Q: The target is a phosphatidylethanolamine-binding protein from Actinomycetes: MTGQPRGGIRMRSNDFDDHRTLPRWCGKDEGNRPPALEWDGVPEGTAELALICEDPDAPGGNFLHWLVSAIPPSTRGLGGGAELPPDAVEHRNDFGRRGWDGPRPPAGDQPHRYFFRLYAVSRPLRLTAESTSDDLRDALHGAELAHGDLVGLYQR

The starting design is an 80-residue minibinder: MKKRLSKEEAEKLLKKYGNDLKKKKFKFPNGRSLTASYFKYKGKYALRAKYNNGKEYDYEVDSEDELKEAIKEVLDDMFT

Folding the sequences together gives this model.
């Protein structure tokens, strides 16, 4: 059975397959680097892209690892050592730092799922580095044109 | 060493030995919180970590020093 990517954007990584293990070097205590992400299917009329990584399996609830907004619509990937576009905004994550902080799931827990999601929007989100993931979700109302998903697993 | 307990094991211990239950509460930005509940039994300690979303994890530790370490570990587990 053949299906289209839900949300219209197809995300991929050269570092891991969807619903498979992230590289060890992504981990907070191992190398703390984001995996390489790439995508296609950004629709015409897109004004901005936003990329988020969250762990919904965290003991304290949905945990923000990475939020980048104000990504130019022509951008085809992030992570994996790629430089951020000059005007892109890295947000404060739930470790309290701007940018990426990698997985550190409790030792002995089942693997946690790390959801990478890319949003294409029809107008600027106007978020700042202190805007939260909830602020992103609120700003998406009426603005989202497409999205893409990729899930990585990590266990200690 | 901290040893994970099943919920059933923890409830049995709590029912039988939990008369002097103690709690420590930790609050962080963004509404995240942890309540560490513990009591002594048979020279050991039972520890319950309850997070702001209602998830609970139960442990047995062998000493007061190990209890202090376990509380630090369940705090660190909030950041995953």
């Amino acid at each position: 059975m053949t299906g289209q990517p839900r949300g219209g954007i197809r995300m991929r990584s050269n570092d891991f397959d969807d619903h498979r293990t992230l590289p060890r070097w992504c981990g907070k205590d191992e190398g703390n680097r984001p995996p390489a992400l790439e995508w296609d299917g950004v629709p015409e009329g897109t004004a901005e892209l936003a990329l988020i990584c969250e762990d919904p399996d965290a003991p304290g609830g949905n945990f923000l690892h990475w939020l980048v907004s104000a990504i130019p619509p022509s951008t085809r990937g992030l992570g994996g050592g790629a430089e951020l576009p000059p005007d892109a905004v890295e947000h404060r994550n739930d470790f309290g730092r701007r940018g990426w902080d990698g997985p550190r799931p409790p030792a002995g827990d089942q693997p946690h799922r790390y959801f990478f999601r890319l949003y294409a929007v029809s107008r600027p989100l106007r978020l700042t580095a202190e805007s939260t993931s909830d602020d992103l979700r609120d700003a998406l109302h009426g603005a989202e044109l497409a999205h893409g998903d990729l899930v990585g697993l990590y266990q200690r | 060493m901290k040893k994970r307990l099943s919920k059933e094991e923890a409830e049995k211990l709590l029912k039988k030995y939990g008369n002097d239950l103690k709690k420590k509460k930790f609050k962080f930005p963004n509404g995240r919180s942890l309540t560490a509940s513990y009591f002594k039994y048979k020279g050991k300690y039972a520890l319950r970590a309850k997070y702001n979303n209602g998830k609970e994890y139960d442990y047995e530790v062998d000493s007061e020093d190990e209890l202090k370490e376990a509380i630090k570990e369940v705090l660190d587990d909030m950041f995953t």

Where do they meet?

A: The binder's sheet and loops meet the target's Pro59–Asn62 loop, Phe63 and Asp94, while its tail lies among target Asp55, His112 and Arg104–Pro106. All structures and binding outcomes here come from computation alone. Each candidate carries replacements in the binder and is compared with the reference, the best design so far.

Q: Are leucine in place of Arg32, methionine in place of Asn53, proline in place of Tyr57 and methionine in place of Asp77 likely to harm predicted binding?

A: Yes, likely harmful, with no reliable pose. Arg32, on the second strand, normally hydrogen-bonds to the target's Gly60–Asn62 backbone and pairs with its Asp94. Leucine can do neither, though any of the replacements could contribute.

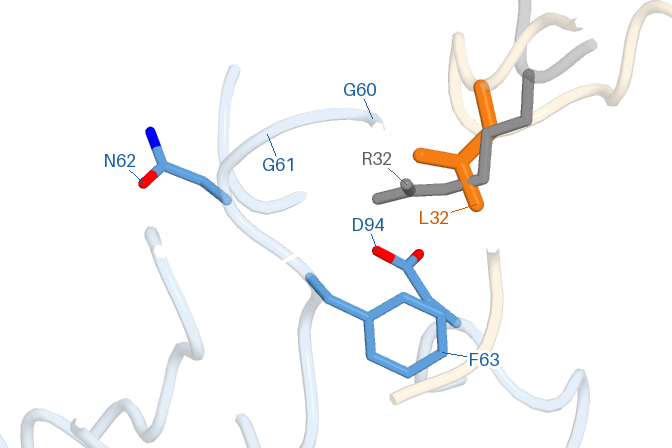
Leucine in place of Arg32 near target Gly60–Phe63 and Asp94, with the old side chain gray, the new orange and target residues blue. Dashes in these pictures mark polar contacts in a single prediction; only those that persist from model to model count as bonds in the text.

Q: With serine in place of Asp76 and tyrosine in place of Phe79, is predicted affinity lost?

A: No, predicted affinity is about preserved. Serine, on the second helix, hydrogen-bonds to target Arg104, which aspartate only grazes. In the tail, tyrosine keeps phenylalanine's packing against target Phe63 and Phe95. The reference stays.

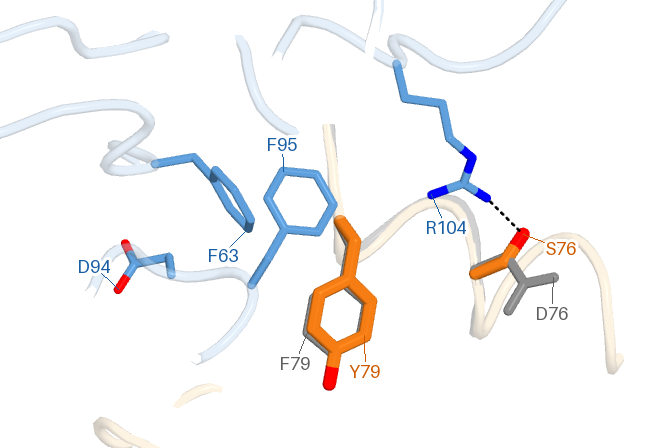
Tyrosine in place of Phe79 and serine in place of Asp76, with target Phe63, Phe95 and Arg104.

Q: Stronger or weaker with glutamine in place of Asn52?

A: About equal, by prediction. The longer amide packs less against target Gly60 but keeps this loop position's hydrogen bond to its backbone. It is not adopted.

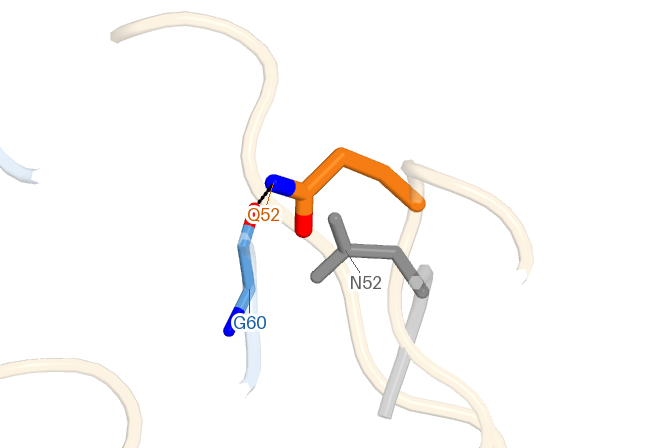
Glutamine in place of Asn52 beside target Gly60.

Q: Is the complex more or less stable with phenylalanine in place of Asn52, asparagine in place of Lys55, phenylalanine in place of Tyr57 and proline in place of Met78?

A: Much less stable in the model, which finds no convincing pose. Phenylalanine cannot supply Asn52's side-chain hydrogen bonding, asparagine may fall short of Lys55's partner, target Asp57, and proline may distort the second helix. These effects cannot be separated.

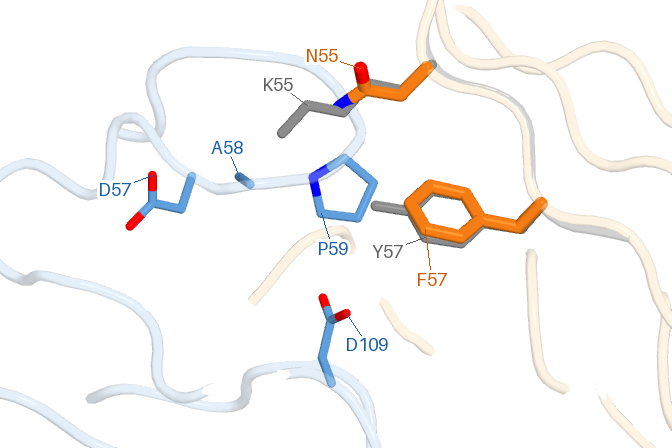
Asparagine in place of Lys55 and phenylalanine in place of Tyr57, overlaid on the earlier pose near target Asp57–Pro59.

Q: Good or bad for predicted binding: tyrosine in place of Met78?

A: Neither, as modelled. The ring rests against target Phe63, which methionine hardly reaches, but binder Arg32 loses that contact and Asn52 leaves target Gly60. Gains and losses may cancel; the reference stays.

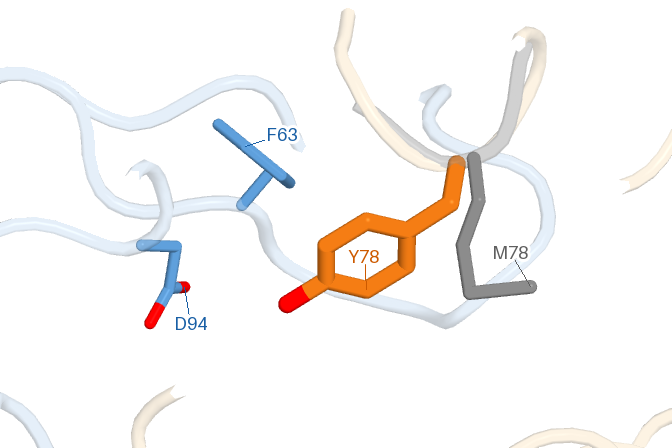
Tyrosine in place of Met78 near target Phe63 and Asp94.

Q: Would leucine in place of Ala46 and glutamate in place of Asp77 be expected to raise or lower predicted binding?

A: Raise it, most likely, and this becomes the reference. Position 46, on the third strand, has no lasting target contact either way, and glutamate packs against target Pro106 as aspartate does. Binder Asp76 gains a salt bridge to target Arg104, and binder Asn30 a bond to target Asp94's backbone, although the tail loses some contacts. Neither replacement earns sole credit.

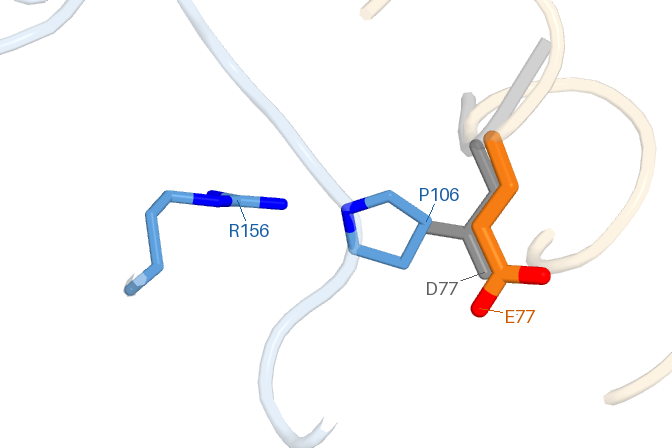
Glutamate in place of Asp77 near target Pro106 and Arg156.

Q: Are leucine in place of Asn52 and histidine in place of Thr80 likely to be harmful?

A: Yes, likely very harmful, leaving no dependable pose. Leucine lacks an amide for target Gly60. The terminal Thr80 bonds to target Asp55 and nestles between target Ala58 and His112, where a ring may not fit.

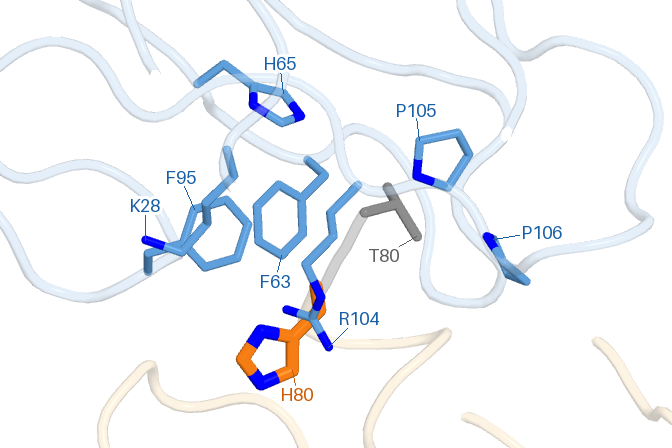
Histidine in place of Thr80, overlaid on the earlier pose near target His65 and Arg104–Pro106.

Q: Is predicted affinity lost with arginine in place of both Tyr51 and Asn52, proline in place of Glu77 and isoleucine in place of Phe79?

A: Yes, predicted affinity falls sharply and the pose is uncertain. The candidate gives up the rings covering target Pro59 and Gly60 (Tyr51) and target Phe63 and Phe95 (Phe79), and puts proline in a helix. Any of these could matter.

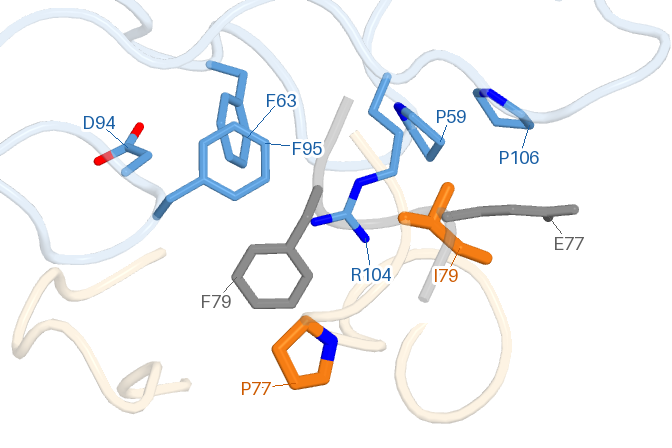
Isoleucine in place of Phe79 and proline in place of Glu77, with target Phe63, Phe95 and Pro106.

Q: Stronger or weaker with methionine in place of Asn30 and aspartate in place of Glu77?

A: Weaker, by prediction. Methionine drops the binder loop's hydrogen bond to target Asp94's backbone, and binder Arg32 loses its bond to target Gly61. Aspartate's new salt bridge to target Arg156 and restored tail contacts apparently do not compensate.

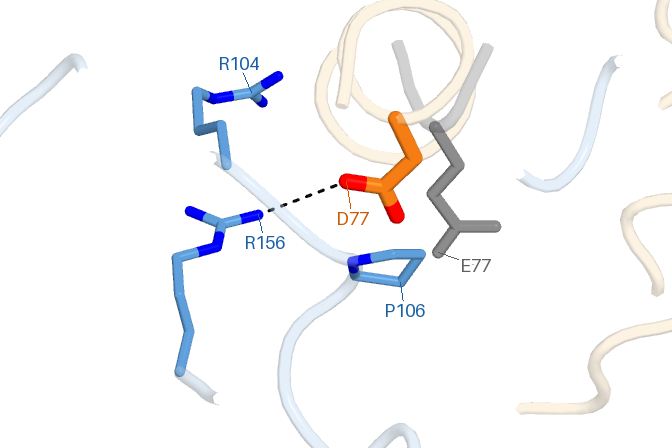
Aspartate in place of Glu77 near target Arg104, Pro106 and Arg156.

Q: Is the complex more or less stable with tryptophan in place of Arg32 and phenylalanine in place of Tyr51?

A: Far less stable, as modelled, with no trustworthy pose. Phenylalanine retains the third strand's ring, so suspicion falls on tryptophan, which lacks arginine's charge and spread of hydrogen-bond donors. The pair leaves that unproven.

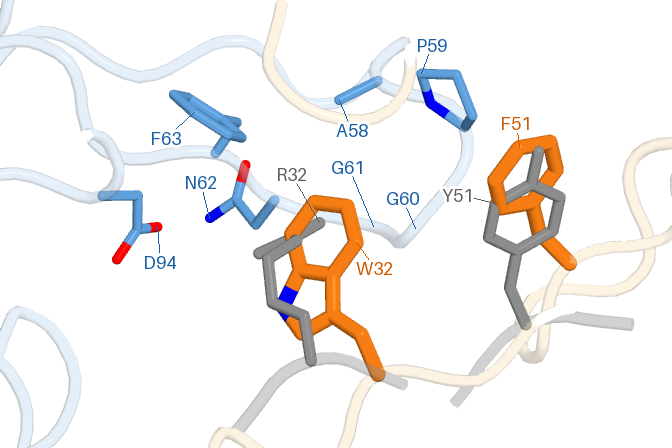
Tryptophan in place of Arg32 and phenylalanine in place of Tyr51, with target Pro59–Phe63 and Asp94.

Q: Good or bad: alanine in place of Thr80?

A: Bad for predicted binding. The backbone bonds to target Arg104 and Tyr114 survive, but the bond to target Asp55 and packing against His112 go, suggesting that threonine's hydroxyl and methyl are useful here.

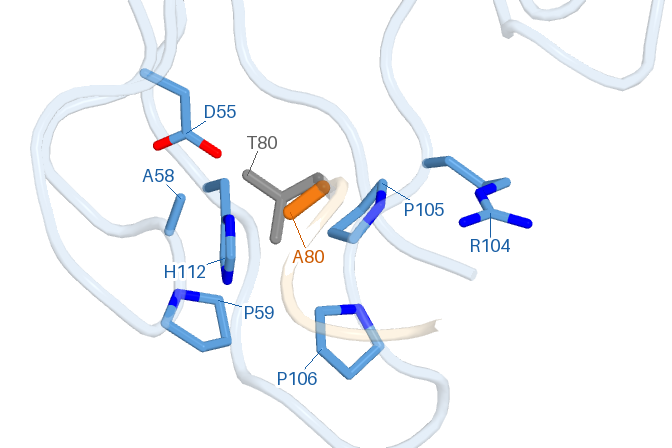
Alanine in place of Thr80 among target Asp55, Ala58 and His112.

Q: Would serine in place of Tyr57 raise or lower predicted binding?

A: Raise it, most likely, making this the reference. Tyrosine on the fourth strand now only brushes target Pro59, and serine makes no persistent contact, so contacts do not explain the gain.

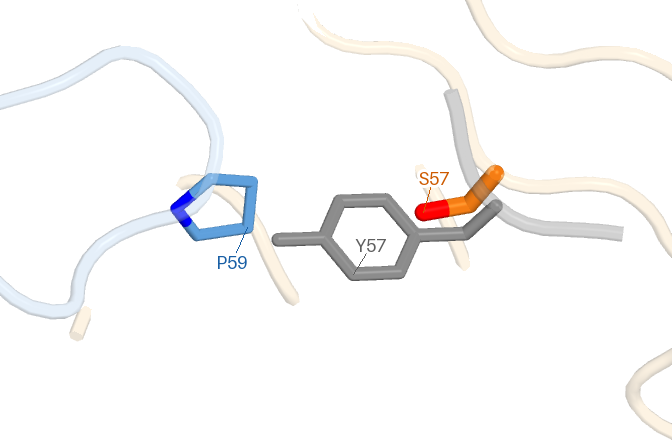
Serine in place of Tyr57 near target Pro59.

Q: Is tryptophan in place of Thr80 likely to be harmful?

A: Yes, likely severely, and no credible pose emerges. The space by target Asp55, Ala58 and His112 is probably too tight for it, consistent with the histidine candidate.

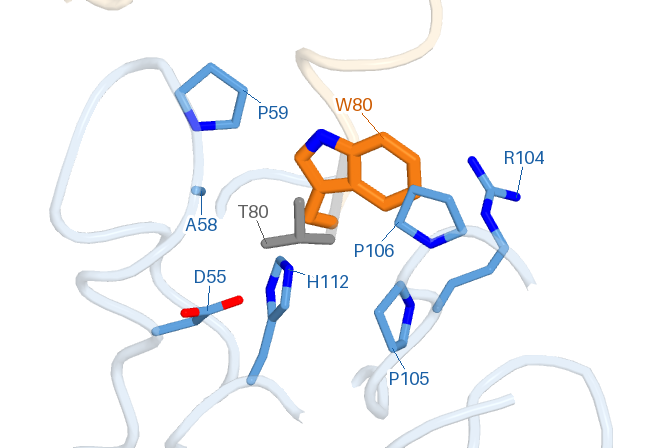
Tryptophan in place of Thr80 among target Asp55, Ala58 and His112.

Q: Is predicted affinity lost with glutamate in place of Arg32, tyrosine in place of Asn52, alanine in place of Asn53 and glycine in place of Asp76?

A: Yes, predicted affinity drops steeply, with no settled pose. Glutamate would face target Asp94 with like charge, glycine forfeits the salt bridge to target Arg104, and both amides beside target Gly60 disappear. The blame cannot be apportioned.

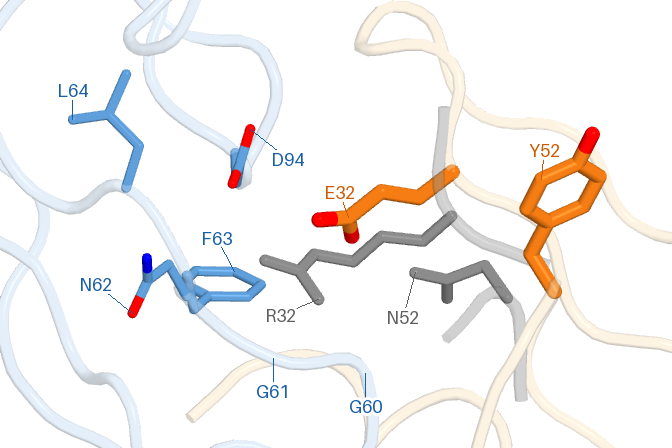
Glutamate in place of Arg32 and tyrosine in place of Asn52, with target Gly60–Leu64 and Asp94.

Q: Stronger or weaker with phenylalanine in place of Lys27, lysine in place of Arg32, aspartate in place of Glu77 and serine in place of Thr80?

A: Weaker, by prediction. Lysine still bonds to the target's Gly61 and Asn62 backbone but misses its Asp94. Serine loses target Asp55 and His112, and binder Asp76 loses its salt bridge. Position 27 stays out of steady contact. Even similar side chains seem imperfect substitutes.

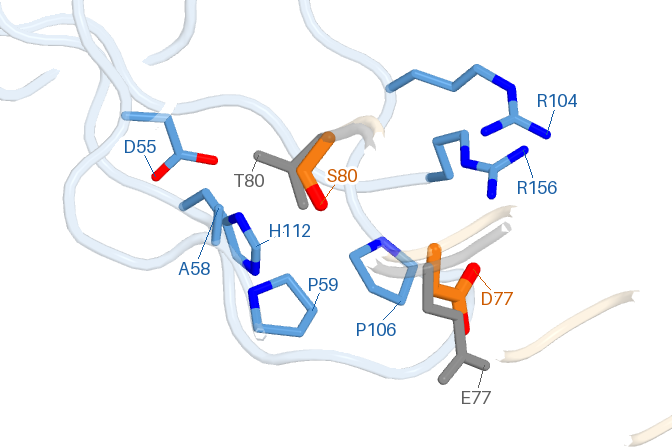
Serine in place of Thr80 and aspartate in place of Glu77, with target Asp55, Pro106 and His112.

Q: Is the complex more or less stable with arginine in place of Lys15, glutamine in place of Lys55, tyrosine in place of Met78 and alanine in place of Thr80?

A: More stable in the model, and this becomes the reference. Glutamine reaches target Gly61's backbone where lysine has no steady partner, tyrosine meets target Phe63, and binder Pro29 settles against target Asp94–Gly96. Position 15, on the first helix, makes no stable contact. Alanine again gives up target Asp55 and His112. Alone in earlier references, it is unfavorable and tyrosine neutral, so the gain may depend on the combination.

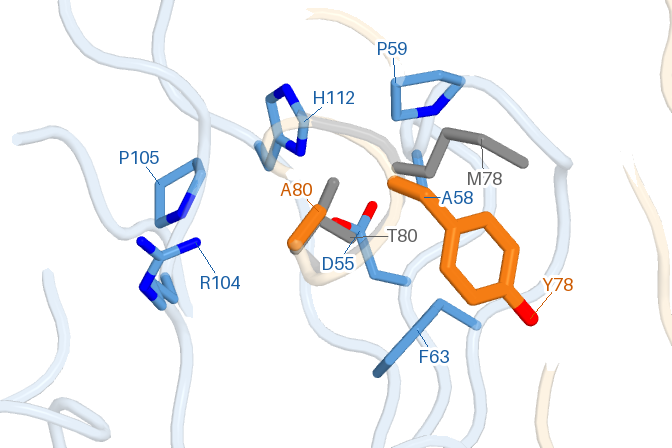
Alanine in place of Thr80 and tyrosine in place of Met78, with target Asp55, Ala58 and Phe63.

Q: Good or bad: isoleucine in place of Glu56?

A: Very bad for predicted binding. Neither side chain on this fourth-strand position has a steady target contact. Binder Pro29 slips off target Asp94 and Phe95 while other contacts form, which hardly explains so large a loss.

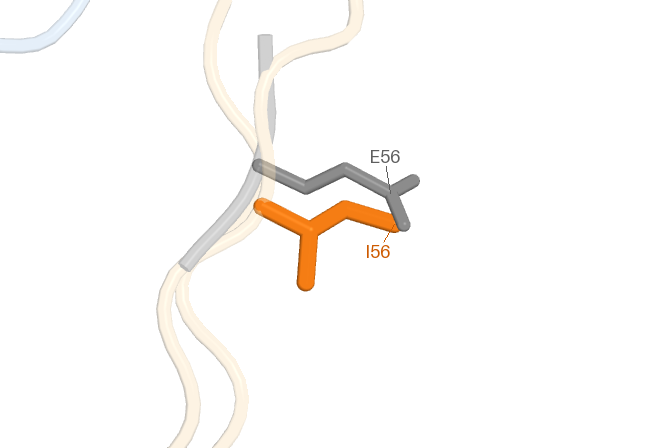
Isoleucine in place of Glu56, with no target residue close enough to draw.

Q: Would aspartate in place of Asn30 and histidine in place of Tyr51 raise or lower predicted binding?

A: They are expected to lower it greatly, with no reliable pose. Asn30 now bonds to target Arg92, Asn93 and Asp94; aspartate cannot donate those hydrogen bonds that need an amide and may repel Asp94. Histidine offers target Pro59 a smaller, more polar ring. Either could be responsible.

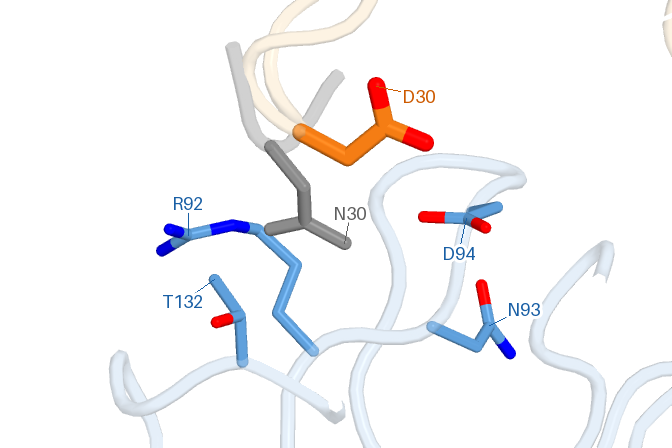
Aspartate in place of Asn30, overlaid on the earlier pose near target Arg92–Asp94 and Thr132.

Q: Which design comes out best?

A: The one carrying Arg15, Leu46, Gln55, Ser57, Glu77, Tyr78 and Ala80, with a confidently modelled interface and far better predicted binding than the start: MKKRLSKEEAEKLLRKYGNDLKKKKFKFPNGRSLTASYFKYKGKYLLRAKYNNGQESDYEVDSEDELKEAIKEVLDEYFA

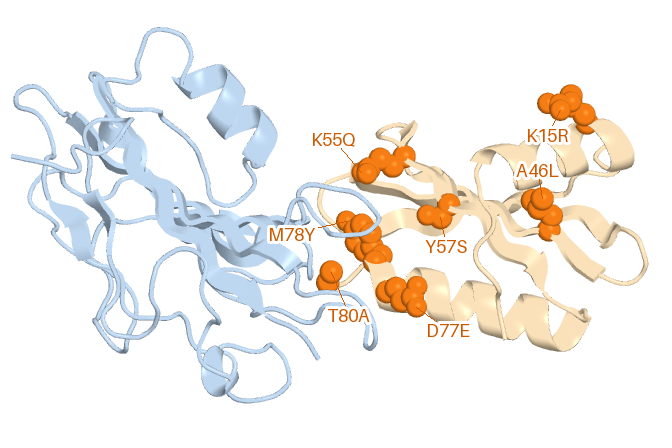
The final complex, target pale blue and binder pale orange, with side chains that differ from the start as orange spheres.

Q: What does this target want from a binder?

A: The predictions favor hydrogen-bond donors facing its glycine-rich loop: binder Arg32, which also pairs with target Asp94, and amides at 53 and 55. They favor Asn30 against target Arg92–Asp94, with Pro29 packed alongside. Aromatic rings at binder 51, 78 and 79 cover target Pro59, Phe63 and Phe95, while Asp76 pairs with target Arg104 and Glu77 rests on target Pro106. Position 80 should stay small, letting its backbone reach target Arg104 and Tyr114, and serine is preferred to tyrosine at 57.

The clearest things to avoid are tryptophan at 80 and isoleucine at 56. Replacing Arg32 or Asn30, putting non-amide residues at 52 and adding prolines to the second helix also look unfavorable, though that evidence comes only from combined replacements.